# Nanobody variants against the imidazole glycerol phosphate synthase subunit hisH

The target is imidazole glycerol phosphate synthase subunit hisH from Cyanidium caldarium.

Target sequence: MKNIGIINCGMGNLHSVSNAISNIGFNPVIINASKDLVSFACSALVLPGVGSFDLAIDRLEKKNLIEPVKLWIQEDRPFVGICLGLQLLFEGSDEGSKPGLKIFNGYVSQFKHSLVKKVPHMGWNKLYFNRFNTIDNLVPHYFHYDLQPWAYFVHSYYIEPKDCYTFNTTSLTFYGKQKIVSSISYNNILATQFHPEKSGLFGLFILKRFLSSY

Starting nanobody, numbered sequentially along the chain: EVQLVESGGGLVQAGGSLRLFCAASGFTFSLHFMAWLRQAPGKRREWVAMMQTGGFTDYADSVKDRFTISRDNAKNTVSLQMNSLKPEDTAIYFCATEIWFTGKEFFTSYWGQGTQVTVSS

The two are predicted to dock like this:
Amino acid sequence: MKNIGIINCGMGNLHSVSNAISNIGFNPVIINASKDLVSFACSALVLPGVGSFDLAIDRLEKKNLIEPVKLWIQEDRPFVGICLGLQLLFEGSDEGSKPGLKIFNGYVSQFKHSLVKKVPHMGWNKLYFNRFNTIDNLVPHYFHYDLQPWAYFVHSYYIEPKDCYTFNTTSLTFYGKQKIVSSISYNNILATQFHPEKSGLFGLFILKRFLSSY
Amino acid sequence: EVQLVESGGGLVQAGGSLRLFCAASGFTFSLHFMAWLRQAPGKRREWVAMMQTGGFTDYADSVKDRFTISRDNAKNTVSLQMNSLKPEDTAIYFCATEIWFTGKEFFTSYWGQGTQVTVSS
């Protein structure tokens, strides 16, 4: 049974992520410091989170996890970002003033009330997948083209990648008049704006397929 | 600004052939998936053929083995060779990029004005 490290940035409900990882056949372990990565021999990392961009960065800094997470990704080791964990991969956020992890070019922007009915974007919404832009061709293989996947969202900010969508974007979602990037994949990174741990069988399937590839 | 301009449409007899062309500008062509869509009178727009940046192609079942998509990254063009044409292939054909699917529904961010193909019996 493979150990999946769940990074504790002091934000969000780690129980939901841990339960999802257990339910799909892996052993969730909580990462509070860089030594935990070594002692648990994690095969993948999950960075979950909800809430404040700056607070999450501050807590990762206090736990000395910024550089170990960057190194993990630089070494092309399996990594999953969830909600805030997706956003932290970018350069920064309208929410705050601290730099993100700067894994990807782009910025995190606040929804405009002129474009959306309510903030936050909260509830179930559709995913649109590119047929050829896949996590190991996962989407076309495991979802029939007549099956509409839905996922659970809860966020007030969204990513605006700076460069080409087609290499880093795995799904899109529409909320009001705003098109949002709802998931990305690059090398051994999967990151979602939605919460796969709260998205029923679809969310668990995505996590299981990704984590089983390593 | 993204521009996609289709050409090569026309009237042809059943069993005949046509080659459609699409000139693309306003984006980094070599980094984008390209596709052909079509819309027959009174019907929903459907996808016909798609080509990945790495040359991988896919086709709708109704046109498989009769149509061939190709691209020329040096000229920023994508083309559709249509052979063994049938009256049911009569439609406006559109060049498109950034195509996204949810079940049988799809969305595309950019598509051209289209070129008419009419296949007579």

All structures and binding changes described here are computed predictions, not measurements.

## 1. F107M

Problem: What happens when F107M replaces an aromatic ring in the starting nanobody's CDR3 with a flexible side chain?

Solution: The variant is expected to be a weaker binder. Neither version is placed reliably on the target, so contacts cannot explain the difference. The starting design remains the current lead.

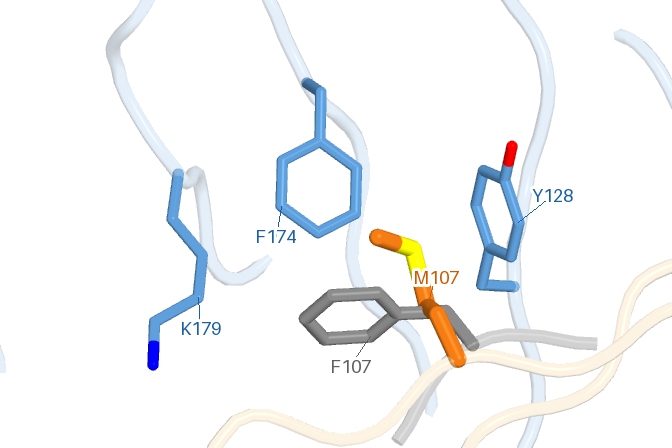
F107M with target Y128, F174 and K179, with the old side chain in gray, the new one in orange and target residues in blue. Only one of the repeated predictions is pictured each time, with dashes for its possible hydrogen bonds; only those that persist from model to model count as bonds in the text.

## 2. T102W

Problem: How does T102W, which puts a large indole in place of a small polar group in CDR3, affect the design?

Solution: Predicted binding is about the same. The starting design has no dependable placement, whereas W102 lies against target E160, P161 and C164. These contacts bring no clear advantage, and the mutation is dropped.

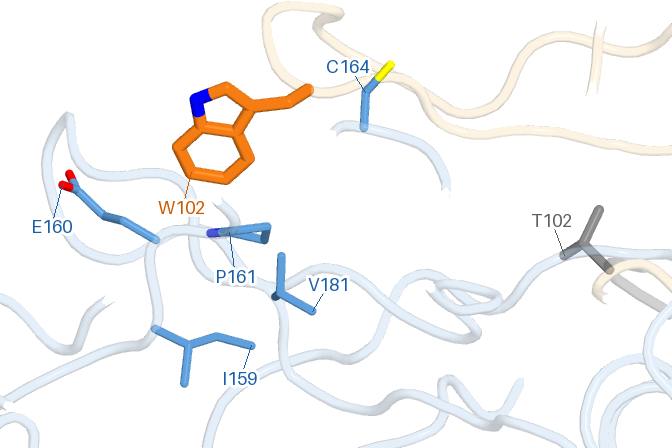
T102W with target I159, E160, P161, C164 and V181, with the old binder overlaid on the new pose.

## 3. Q52N and F107Y

Problem: Q52N shortens an amide side chain in CDR2, and F107Y adds a hydroxyl to a ring in CDR3. What do they do together?

Solution: The modelled interaction gets stronger. The previously uncertain placement becomes defined, with N52 against target F132 and Y107 among target Y128, L172, F174 and K179. Tyrosine plausibly suits this mix of hydrophobic and polar groups, but neither mutation is tested alone, so neither can take the credit. The double variant becomes the current lead.

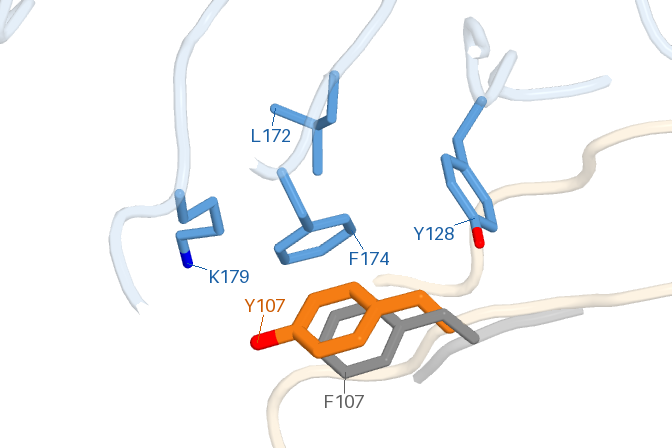
F107Y with target Y128, L172, F174 and K179.

## 4. T102I

Problem: T102I keeps a branched side chain in CDR3 but makes it nonpolar. What is the result?

Solution: The predicted effect is strongly negative. In the current lead, T102 hydrogen bonds to the backbone of target L127 and rests on target Y128. With I102, the nanobody has no reliable placement. Isoleucine lacks the hydroxyl, which suggests that this binding arrangement depends on the hydrogen bond. T102 stays.

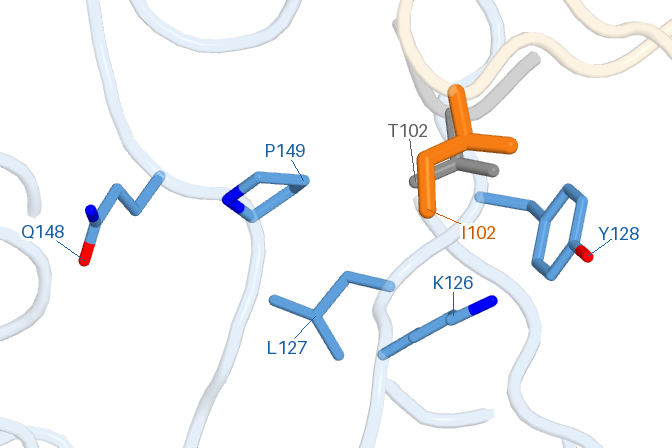
T102I with target K126, L127, Y128, Q148 and P149.

## 5. S109W

Problem: What follows when S109W swaps a small serine in CDR3 for tryptophan?

Solution: This is a much poorer predicted binder. S109 only grazes target K179, and with W109 the complex is no longer modelled with confidence. The indole may be too bulky for this spot. The current lead is unchanged.

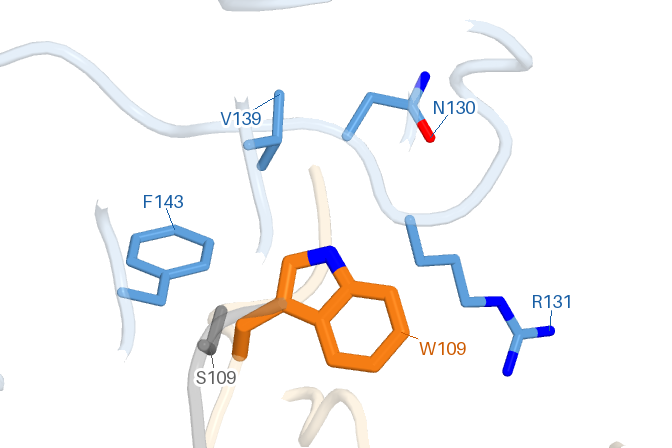
S109W with target N130, R131, V139 and F143, with the old binder overlaid on the new pose.

## 6. S109D

Problem: What follows when S109D swaps the same serine for aspartate?

Solution: The variant is expected to be a far stronger binder. The glancing contact with target K179 becomes a salt bridge, although binder W100 loses its contact with target T170. Pairing a short, negative side chain with the positive lysine is the likely source of the gain. This variant becomes the current lead.

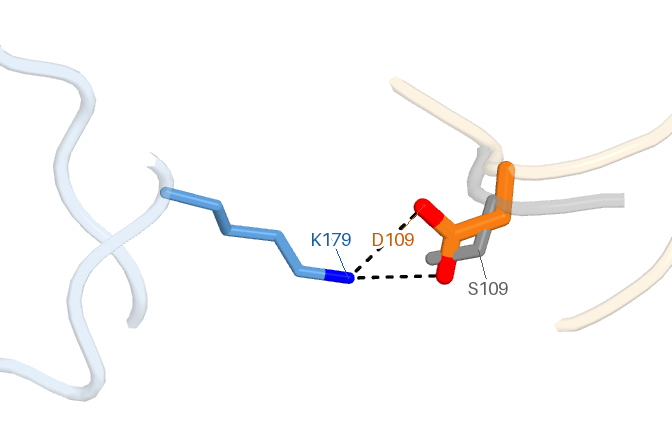
S109D with target K179.

## 7. F56M

Problem: How does the design respond to F56M, which trades a rigid ring in CDR2 for a flexible thioether?

Solution: The modelled interaction is essentially unchanged. F56 just brushes target F132, while M56 sits more fully against it. Elsewhere, binder W100 regains target T170, T102 meets target K126, and E105 hydrogen bonds to target Y128. Extra contacts do not necessarily improve a prediction, and the mutation is not kept.

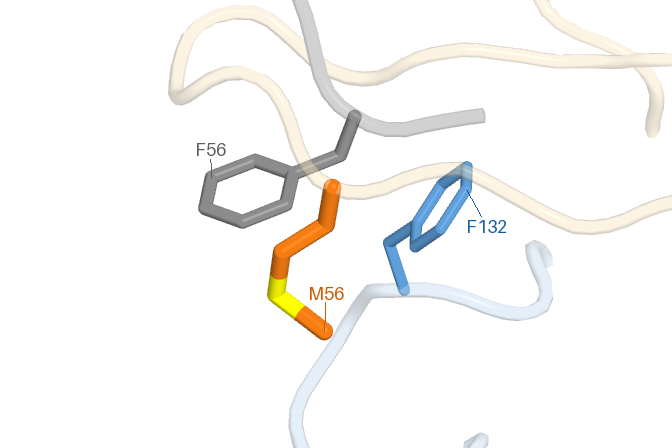
F56M with target F132.

## 8. M51W

Problem: What is the effect of M51W, which brings a larger, aromatic side chain into CDR2?

Solution: The mutation is computed to be highly unfavorable. M51 has marginal contact with target F132, and W51 has no consistent target partner. Binder L31 also leaves target Y165. New contacts do not compensate: binder W100 reaches target T170, K104 forms a salt bridge with target D146, and E105 hydrogen bonds to target Y128. The contacts alone do not explain so large a drop; the indole may disturb the nanobody's own packing. M51 stays.

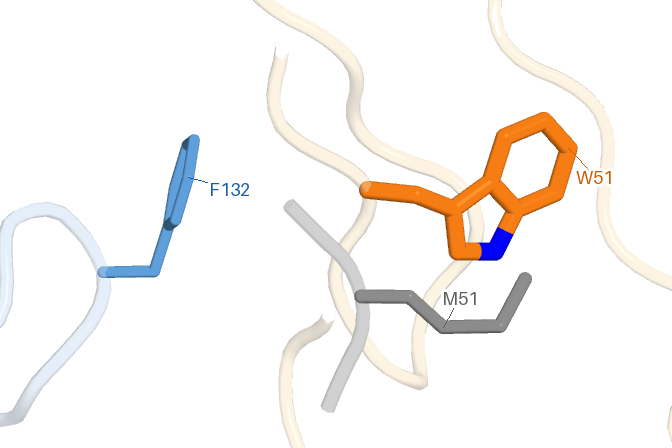
M51W with target F132.

## 9. F56R

Problem: F56R places a positive charge in CDR2. How does the variant compare with the current lead?

Solution: The predicted effect is roughly neutral. R56 lies against target F132, which F56 only skims. Binder L31 shifts from target Y165 to C164, and W100 picks up target T170. As with methionine, fuller contact with F132 brings no clear benefit, so the current lead stands.

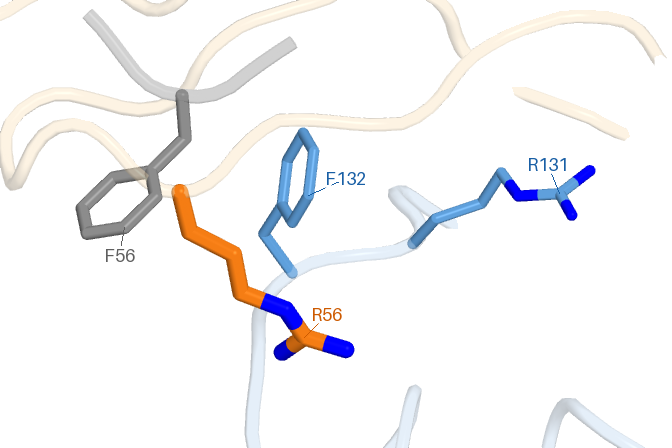
F56R with target R131 and F132.

## 10. F56E

Problem: F56E places a negative charge at the same position. How does this variant compare?

Solution: It is a better predicted binder. E56 turns the faint contact with target F132 into steady packing, but so do methionine and arginine, so that contact does not explain the gain. The negative charge may suit the surroundings of target R131, although E56 forms no salt bridge and a positive charge here carries no clear penalty. F56E joins the current lead.

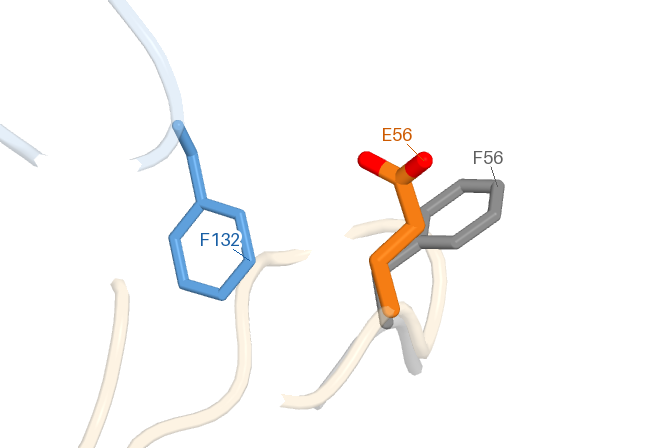
F56E with target F132.

## 11. W100H and F101M

Problem: In CDR3, W100H introduces a smaller, more polar ring, and F101M replaces a ring with a flexible chain. What is their combined effect?

Solution: The modelled interaction gets much weaker. W100 spreads across target Y128, F129, N130, T169, S171 and L172. H100 covers a similar patch, exchanging T169 for T170, and adds hydrogen bonds to target N130 and T170. M101 keeps the backbone hydrogen bond to target F129 and the contact with F143, but loses F101's packing against target R131.

Elsewhere, binder H32 replaces L31 at target Y165 and hydrogen bonds to its backbone. Binder D58 gains packing on target R131 while framework W47 loses it, and binder F33 leaves target N130. Large aromatic surfaces may matter more here than added hydrogen bonds, though the two mutations' effects cannot be separated. Neither is kept.

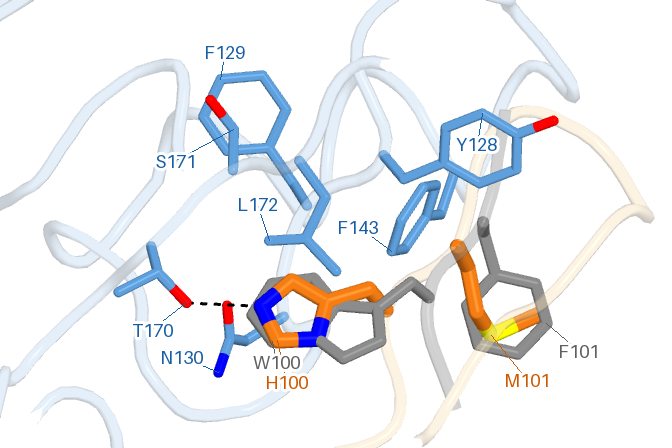
W100H and F101M with target Y128, F129, N130, F143, T170, S171 and L172.

## 12. G103T

Problem: What happens when G103T gives a CDR3 glycine a branched, polar side chain?

Solution: The predicted effect is probably negative. G103 makes a backbone-to-backbone hydrogen bond with target L147. T103 instead touches target F143, D146 and Q148, and its backbone hydrogen bonds to Q148. Neighboring T102 gains contact with target K126 and Q148 but loses its bond to L127. Binder K104 leaves target D146, and H32 replaces L31 at target Y165. Glycine may permit a loop shape that threonine distorts. G103 stays.

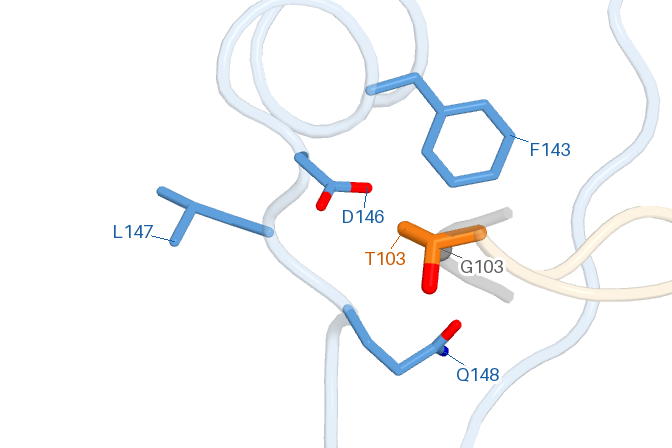
G103T with target F143, D146, L147 and Q148.

## 13. M50W

Problem: How does M50W, which exchanges a flexible CDR2 side chain for a broad ring system, affect the design?

Solution: The variant is expected to be a far weaker binder. Both M50 and W50 lie against target R131 and F132. Binder T102 gains target K126 and E105 hydrogen bonds to target Y128, while L31 loses target Y165. These shifts do not account for the size of the effect; the rigid indole may fit less comfortably than methionine. The current lead keeps M50.

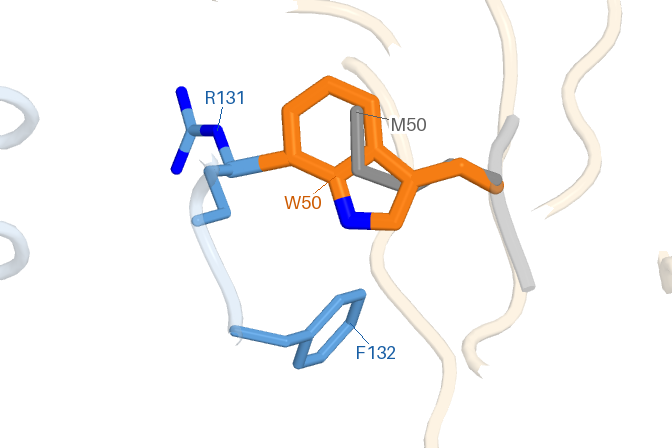
M50W with target R131 and F132.

## 14. D109G

Problem: What does D109G, which replaces the CDR3 aspartate with a flexible glycine, do?

Solution: The mutation is computed to be strongly unfavorable. The salt bridge from D109 to target K179 disappears, and G109 makes no lasting target contact. Binder E98 pairs with K179 instead, and L31 and H32 reach target T166. However, binder F33 loses target N133, F101 loses target F143, and G103 loses its backbone bond to target L147. This suggests that a salt bridge from position 109 also helps seat the loop. D109 stays.

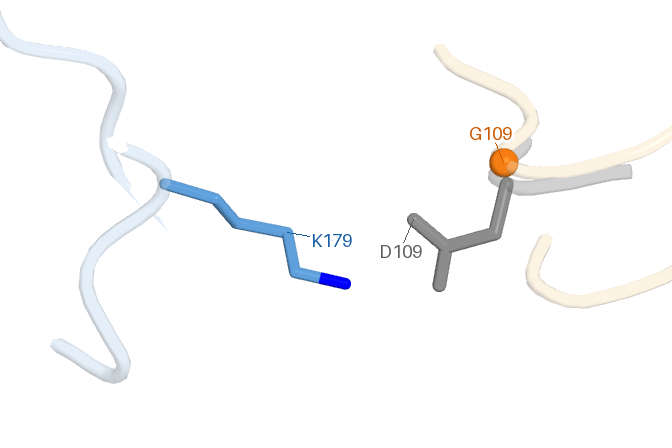
D109G with target K179.

## The final design and what the target favors

The best design overall carries Q52N, F56E, F107Y and S109D. It is a far better predicted binder than the start, and its interface is modelled with confidence.

Final sequence: EVQLVESGGGLVQAGGSLRLFCAASGFTFSLHFMAWLRQAPGKRREWVAMMNTGGETDYADSVKDRFTISRDNAKNTVSLQMNSLKPEDTAIYFCATEIWFTGKEFYTDYWGQGTQVTVSS

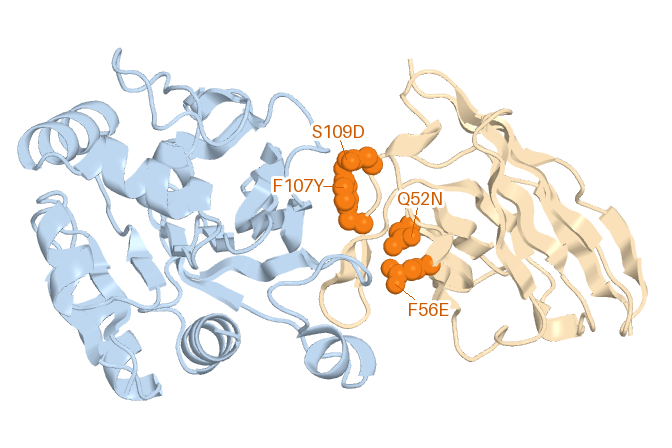
The final complex, with the target in pale blue, the binder in pale orange and the side chains that differ from the start as orange spheres.

The predictions favor a CDR3 that combines aromatic packing with hydrogen bonds to the target's backbone. Binder W100 spans the strands around target Y128 and L172, F101 bonds to target F129 and reaches helix residue F143, and Y107 lies against target Y128, F174 and K179. Between these rings, the loop does best with a small hydroxyl-bearing threonine at 102 and probably with glycine at 103.

They also favor acidic partners for the target's basic residues. The clearest case is binder D109 with target K179. Binder E105 with target K126 and D58 with target R131 follow the same pattern, though neither position is varied. Around target R131 and F132, binder F33, W47, M50, N52 and E56 form a second patch, with glutamate the best of the residues tried at 56.

The predictions argue against tryptophan at binder positions 50, 51 and 109, isoleucine at 102, glycine at 109, and the combination of histidine at 100 with methionine at 101.